Client: A tyrosine stands out at this site, projecting from a target helix to meet two helices of a 78-residue minibinder. The target is the BTB domain of putative BTB/POZ domain-containing protein L76 from Acanthamoeba polyphaga mimivirus.

Target sequence: TDIILEIEDDNSIITMNLHKNILAASCSYFDRLFNGNFLDSNTQKVKINVSNSLITKNIIKSFYGQENDVID

Starting binder: PPNRVYSPEERITLILGAIILRGLQLLEKRPNYVRLRRFIRDAIRYIVPRDPALSALREAVDADDWDRVLELVREAAQ

Consultant: Every structure and binding effect here is computed rather than measured. Each step substitutes binder residues and is compared with the running best, initially the starting binder.

Client: The first step puts tyrosine in place of Arg4, glutamate in place of Ile19 and isoleucine in place of Leu26. Arg4 has a backbone hydrogen bond with target Asn37. On helix 1, Ile19 meets target Thr56, Ile59 and Ile60, and Leu26 meets Ile59 and Ser62.

Consultant: This is predicted to diminish binding greatly, and no reliable pose emerges. Burying a charge among isoleucines is a plausible cause, though no substitution is isolated.

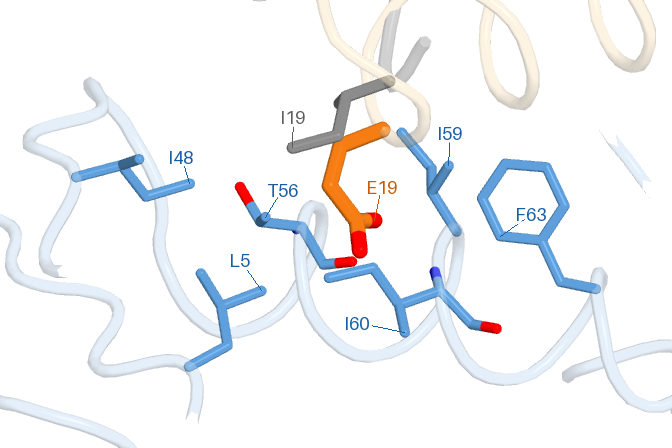
Glutamate in place of Ile19, overlaid on the earlier pose near target Thr56, Ile59 and Ile60, with the old side chain gray, the new orange and target residues blue. Only one of the repeated predictions is pictured each time, with dashes for its possible hydrogen bonds; the text follows the consensus of the predictions, so the two can differ.

Client: What about alanine in place of Arg11, histidine in place of Leu21 and phenylalanine in place of Gly23? Arg11 touches target Leu33 and pairs with Asp40, Leu21 rests on target Tyr29, and Gly23 grazes target Ile59.

Consultant: The set is computed to be highly unfavorable, leaving the pose uncertain. A lost salt bridge or new bulk at the glycine could contribute.

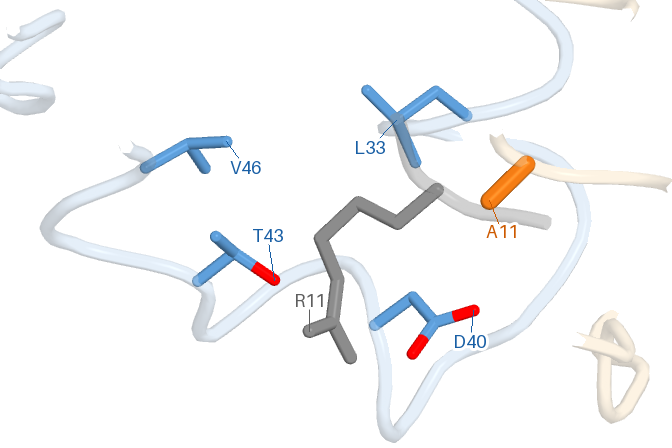
Alanine in place of Arg11, overlaid on the earlier pose near target Leu33 and Asp40.

Client: And phenylalanine in place of Ile15, with valine in place of Arg30? Ile15 nestles among target Phe30, Leu33, Val46 and Ile48, while loop residue Arg30 brushes target Val70.

Consultant: They are predicted to diminish binding sharply. There is no trustworthy pose, but the ring may be too large for that hydrophobic pocket.

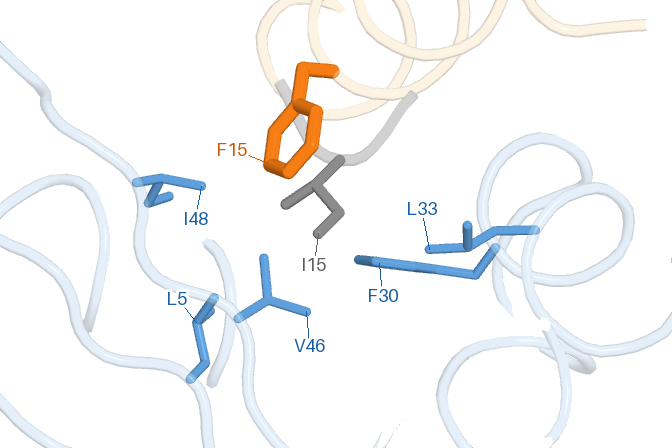
Phenylalanine in place of Ile15, overlaid on the earlier pose near target Phe30, Leu33, Val46 and Ile48.

Client: Next come glycine in place of Ala18, glutamate in place of Leu21 and asparagine in place of Arg35. Ala18 touches target Tyr29 and Phe30, Leu21 touches Tyr29, and Arg35 skims target Asn52, Ile55 and Asp72.

Consultant: This step is predicted to boost binding and becomes the running best. Gly18 lightly touches target Cys27, Tyr29, Phe30 and Phe63, Glu21 keeps Tyr29, and Asn35 skims Ile55. Losing a methyl may ease helix 1 against the aromatic rings, but the credit belongs to the set.

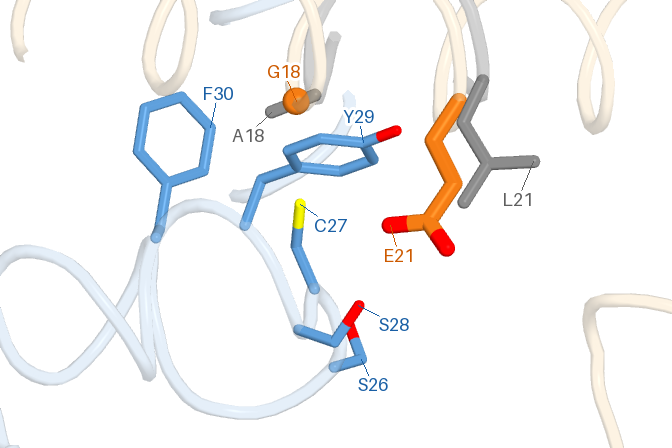
Glycine in place of Ala18 and glutamate in place of Leu21, near target Tyr29 and Phe30.

Client: How about leucine in place of Gly17, which grazes target Tyr29, and glutamate in place of Ala43, which has no lasting contact?

Consultant: Computed to be favorable, both join the running best. Leu17 lies against Tyr29, while Glu43, on helix 2, touches target Val50 and hydrogen-bonds to Ser51's backbone and side chain. Either added grip could explain the gain.

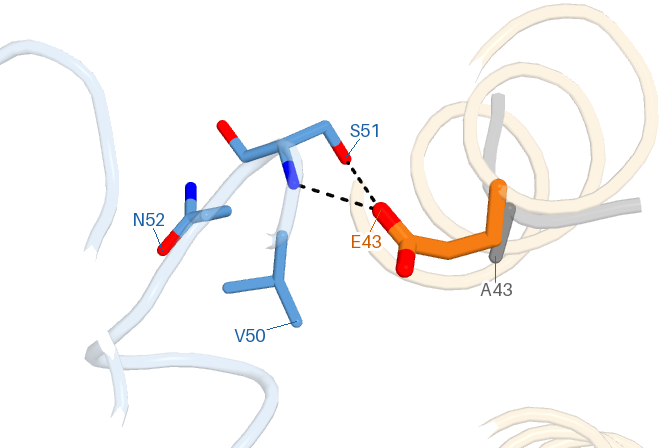
Glutamate in place of Ala43, near target Val50 and Ser51.

Client: Helix 4 takes tyrosine in place of Val73, serine in place of Ala76 and leucine in place of Ala77. Val73 and Ala77 hold target Tyr29 through packing and backbone hydrogen bonds, and Ala76 has a backbone bond with target Arg32.

Consultant: That is predicted to diminish binding. All three positions lose steady contact, perhaps because larger side chains push the helix away.

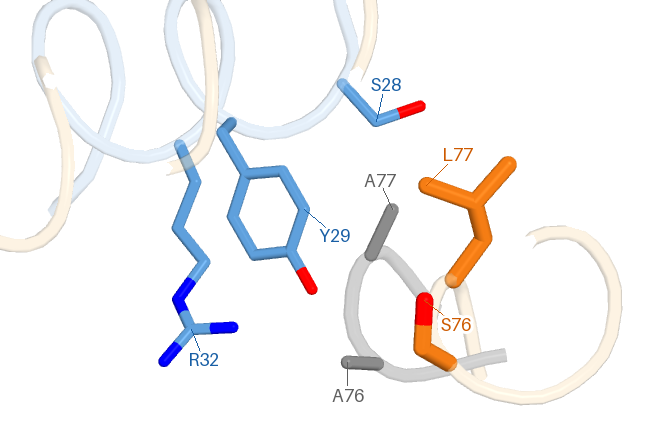
Leucine in place of Ala77 and serine in place of Ala76, near target Tyr29 and Arg32.

Client: What of alanine in place of Gly23, beside target Ile59, and glutamine in place of Phe39, which covers target Asn52, Ile55, Thr56 and Ile59 from helix 2?

Consultant: The pair is computed to be strongly unfavorable. Gln39 keeps Ile55 and hydrogen-bonds to Thr56, while Ala23 meets Ile59 and binder Leu26 loses it. A polar bond probably cannot replace the ring's broad coverage.

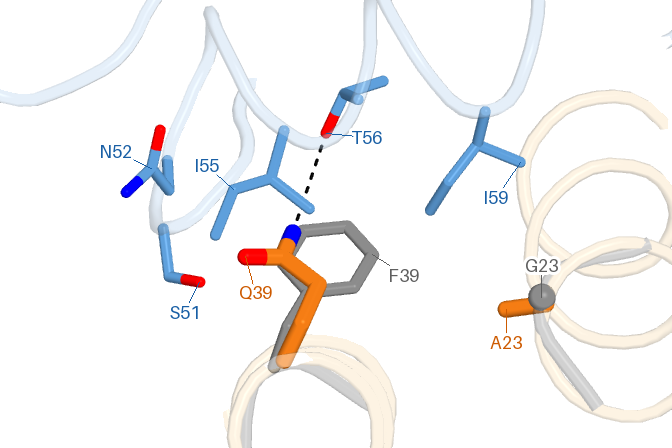
Glutamine in place of Phe39 and alanine in place of Gly23, near target Ile55, Thr56 and Ile59.

Client: Consider serine in place of Pro2, phenylalanine in place of Tyr6 and alanine in place of Ile19. Pro2 brushes target Asn37, Tyr6 touches target Phe38, and Ile19 meets target Thr56, Ile59 and Ile60.

Consultant: Together they are predicted to diminish binding. Ser2 is free, Phe6 gains contacts from target Gly36 to Leu39, and Ala19 scarcely reaches Ile59. The lost hydrophobic packing likely outweighs the loop's gains.

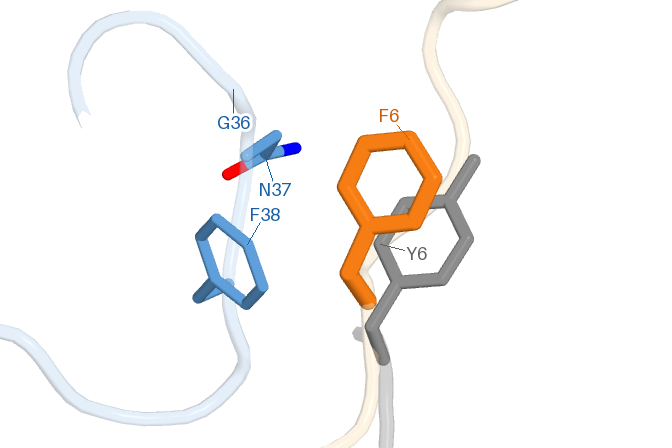
Phenylalanine in place of Tyr6, near target Gly36, Asn37 and Phe38.

Client: And proline in place of Val5, which touches target Leu39, with glutamine in place of Phe39 on the target's Ile55 and Ile59 patch?

Consultant: The result is computed to be unfavorable. Pro5 keeps Leu39. Gln39 hydrogen-bonds to target Ser51, Asn52 and Thr56 but loses Ile59, again suggesting that nonpolar coverage matters more.

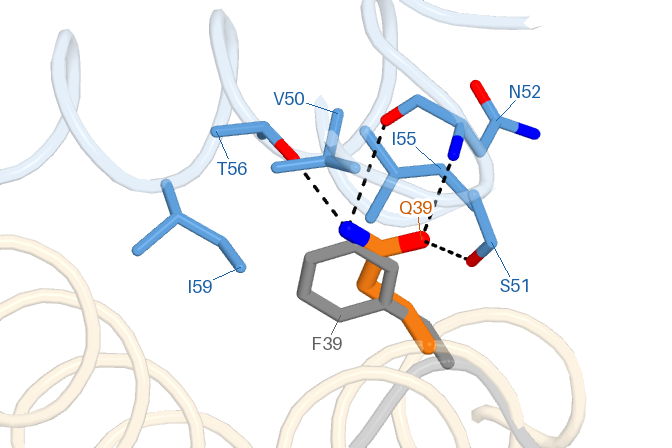
Glutamine in place of Phe39, near target Ser51, Asn52 and Thr56.

Client: Now take threonine in place of Ile15, asparagine in place of Arg22 and lysine in place of Arg30. Ile15 fills its pocket, Arg22 lies along target Ile59 and Phe63 and hydrogen-bonds to Ser62, and Arg30 now pairs with target Asp69.

Consultant: These are predicted to diminish binding severely. Thr15 loses target Phe30 and Leu33, Asn22 trades Ser62 for target Ser26, and Lys30 bonds to target Asn68's backbone. The shorter side chains at 15 and 22 probably leave the interface underfilled.

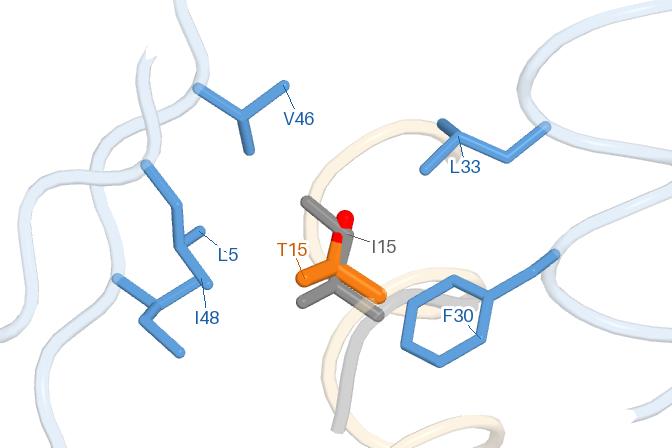
Threonine in place of Ile15, near target Phe30, Leu33, Val46 and Ile48.

Client: What follows from valine in place of Leu16 and leucine in place of Ile47? Leu16 skims the target from Ile48 to Val50, and Ile47 rests on Val50.

Consultant: They are computed to be unfavorable. Neither keeps steady contact, so reach and branching seem to matter here.

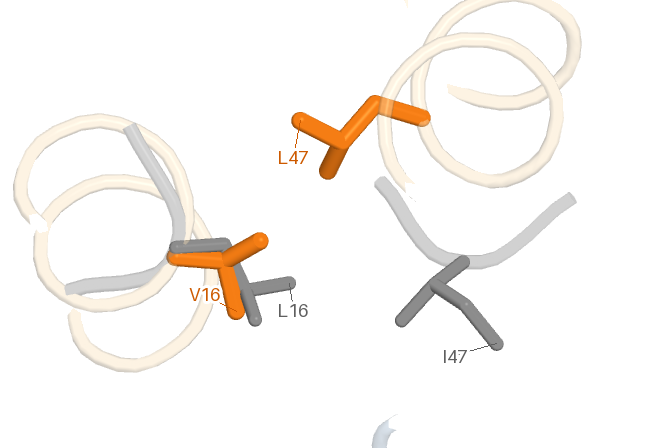
Leucine in place of Ile47 and valine in place of Leu16, with the old binder overlaid on the new pose.

Client: Then come serine in place of Leu17, glutamine in place of Leu26 and histidine in place of Phe39. Leu17 touches target Tyr29, and the other two flank target Ile59.

Consultant: This is predicted to diminish binding greatly, with no dependable pose. Making three hydrophobic contacts polar is the likely cost.

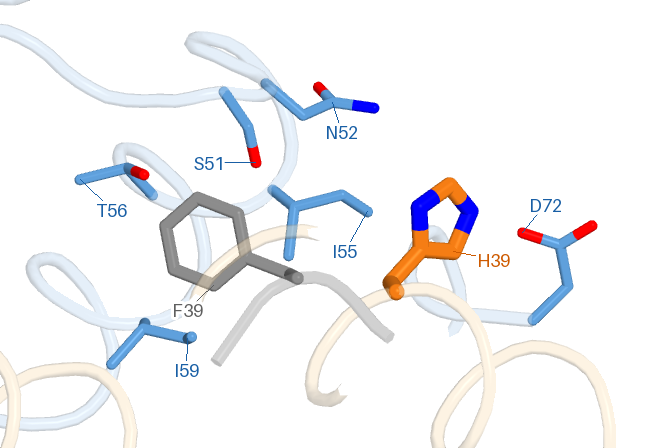
Histidine in place of Phe39, near target Ile55, Thr56 and Ile59.

Client: How do glutamate in place of Tyr33, proline in place of Val34 and glutamine in place of Phe39 fare? Loop residue Tyr33 holds target Val70 and Ile71, Val34 is free, and Phe39 covers its usual patch.

Consultant: The trio is computed to be unfavorable. Glu33 and Pro34 have no stable contact, and Gln39 bonds to target Asn52 and Thr56 but misses Ile59. Losing either ring could be responsible.

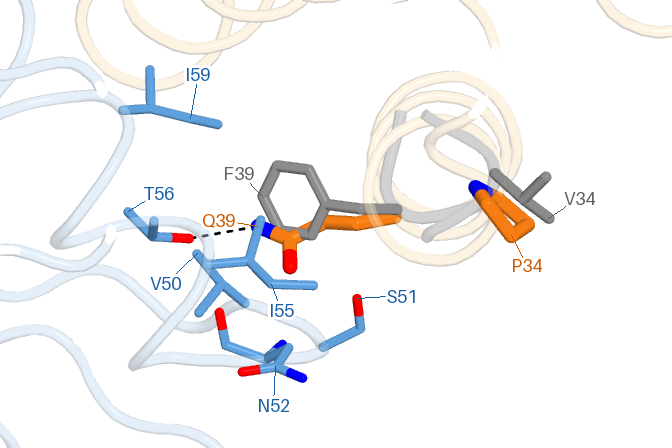
Glutamine in place of Phe39 and proline in place of Val34, with target Asn52, Ile55 and Thr56.

Client: Helix 1 takes tyrosine in place of Ile15, phenylalanine in place of Leu17 and methionine in place of Gly18. Ile15 occupies its pocket, Leu17 touches target Tyr29, and Gly18 grazes target Tyr29 and Phe30.

Consultant: That is predicted to diminish binding steeply. Tyr15 leaves Phe30 for target Val50 and Thr56, Phe17 keeps Tyr29, and Met18 meets target Cys27, Phe30 and Ile60. Contacts vanish elsewhere, suggesting that the bulk shifts the helix.

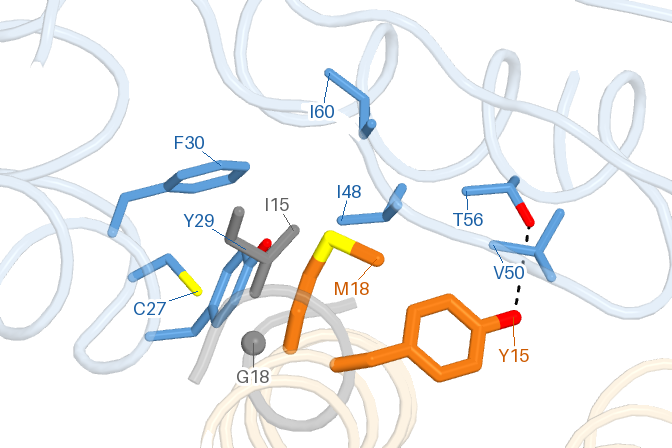
Tyrosine in place of Ile15 and methionine in place of Gly18, near target Phe30, Ile48 and Thr56.

Client: What about lysine in place of Gly18 and leucine in place of Val73, both neighbors of target Tyr29?

Consultant: This pair is computed to be very unfavorable. Lys18 meets target Phe30, which binder Ile15 loses, and binder Leu17 and Leu73 part from Tyr29. Crowding at position 18 is again plausible.

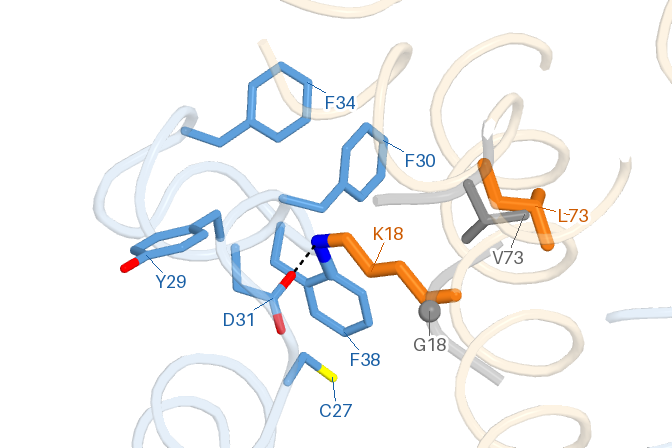
Lysine in place of Gly18 and leucine in place of Val73, near target Tyr29 and Phe30.

Client: The loops take proline in place of Val5, aspartate in place of Asn32 and asparagine in place of Gln78. Only Val5 has a steady partner, target Leu39.

Consultant: These are predicted to boost binding, giving a new running best. Pro5 releases Leu39, while Asp32 and Asn78 just brush target Asp72 and Ser28, respectively, which hardly explains the gain. It may be indirect, since binder Tyr6 gains target Leu33 and binder Leu36 gains target Ile71 and Asp72.

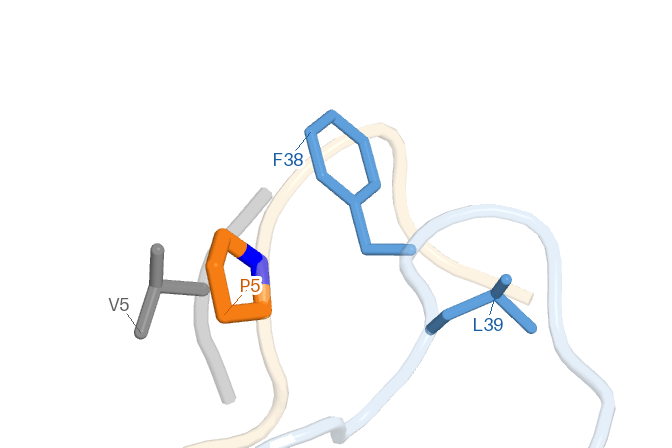
Proline in place of Val5, near target Phe38 and Leu39.

Client: And valine in place of Tyr6, now on target Leu33, with leucine in place of Ile15 in the pocket?

Consultant: They are computed to be strongly unfavorable. Val6 only grazes target Asp40, while Leu15 keeps the same partners. The lost ring or altered branching may matter, but the contacts leave the size of the drop unexplained.

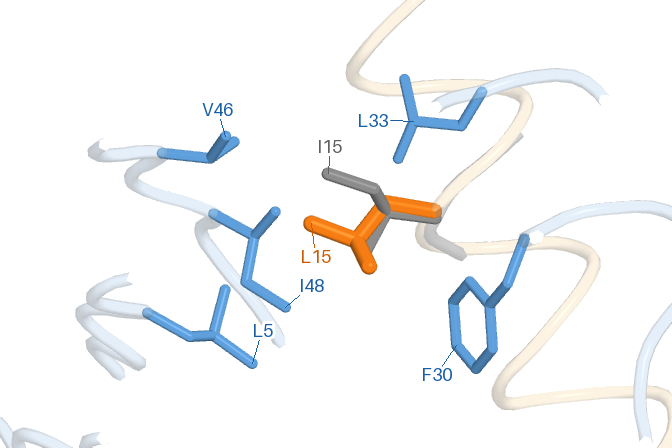
Leucine in place of Ile15, near target Phe30, Leu33, Val46 and Ile48.

Client: Next are valine in place of Pro5, leucine in place of Phe39 and serine in place of Glu43. Pro5 is free, Phe39 covers its patch, and Glu43 holds target Val50 and Ser51.

Consultant: The step is predicted to diminish binding. Val5 gains target Asn37 and Leu39, but the binder's new leucine misses target Thr56 and Ile59, and Ser43 loses contact. Helix 2 probably needs the longer reach.

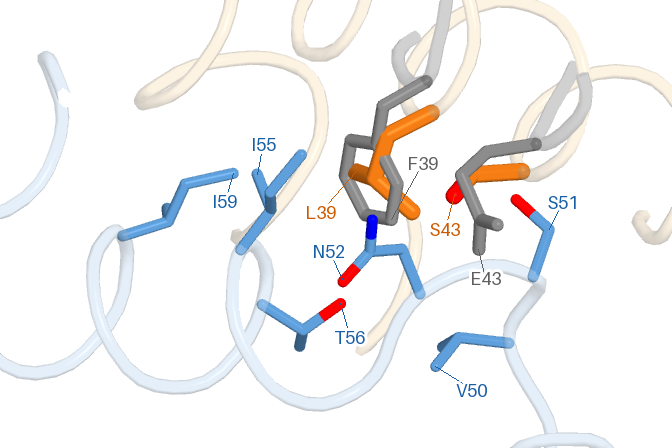
Leucine in place of Phe39 and serine in place of Glu43, near target Ser51, Thr56 and Ile59.

Client: What of methionine in place of Tyr33, on target Ile71 and Asp72, and leucine in place of Ala76, backbone-bonded to target Arg32?

Consultant: The pair is computed to be unfavorable. Both keep those partners and Leu76 adds target Tyr29, so the contacts offer no explanation.

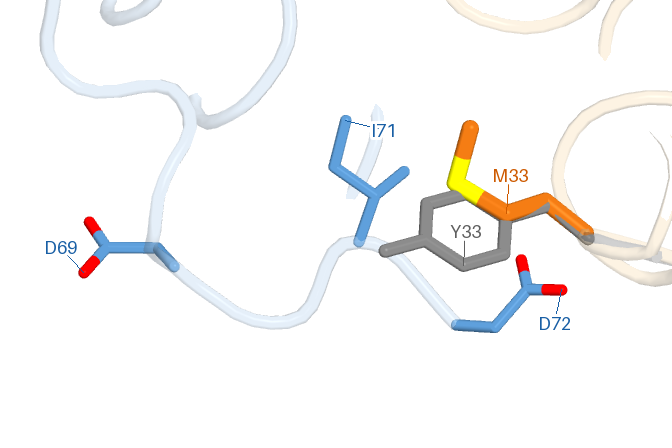
Methionine in place of Tyr33, near target Ile71 and Asp72.

Client: Which design is best overall?

Consultant: The one carrying Pro5, Leu17, Gly18, Glu21, Asp32, Asn35, Glu43 and Asn78. Together they are predicted to boost binding greatly over the start, with a confidently modelled interface.

Final binder: PPNRPYSPEERITLILLGIIERGLQLLEKRPDYVNLRRFIRDEIRYIVPRDPALSALREAVDADDWDRVLELVREAAN

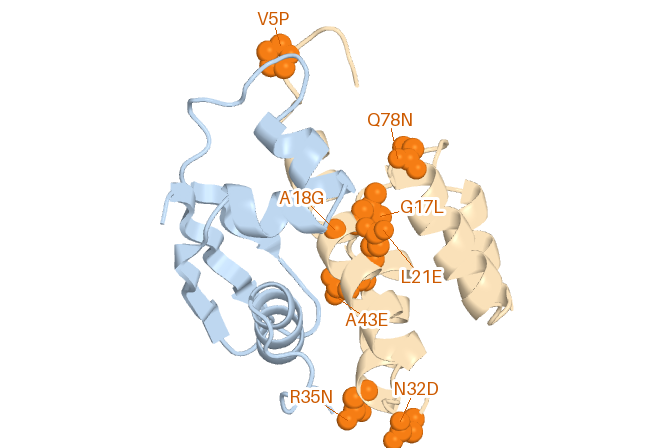
The final complex, with the target pale blue, the binder pale orange and side chains that differ from the start as orange spheres.

Client: So what does this target want?

Consultant: On helix 1, the predictions favor isoleucine at 15 for the pocket around target Phe30, isoleucine at 19 and leucine at 26 against target Ile59, and a long arginine at 22 bonding to target Ser62. Around target Tyr29, they favor leucine at 17, glycine at 18 and compact residues at 73, 76 and 77. Helix 2 does best with phenylalanine at 39, glutamate at 43 reaching target Ser51, and isoleucine at 47, and the loops with tyrosines at 6 and 33.

Because the substitutions come in groups, each preference is an inference. The predictions argue against bulk at 15, 18 or helix 4's contact face, and against shorter or polar side chains at 15, 19 and 39, even when they add hydrogen bonds.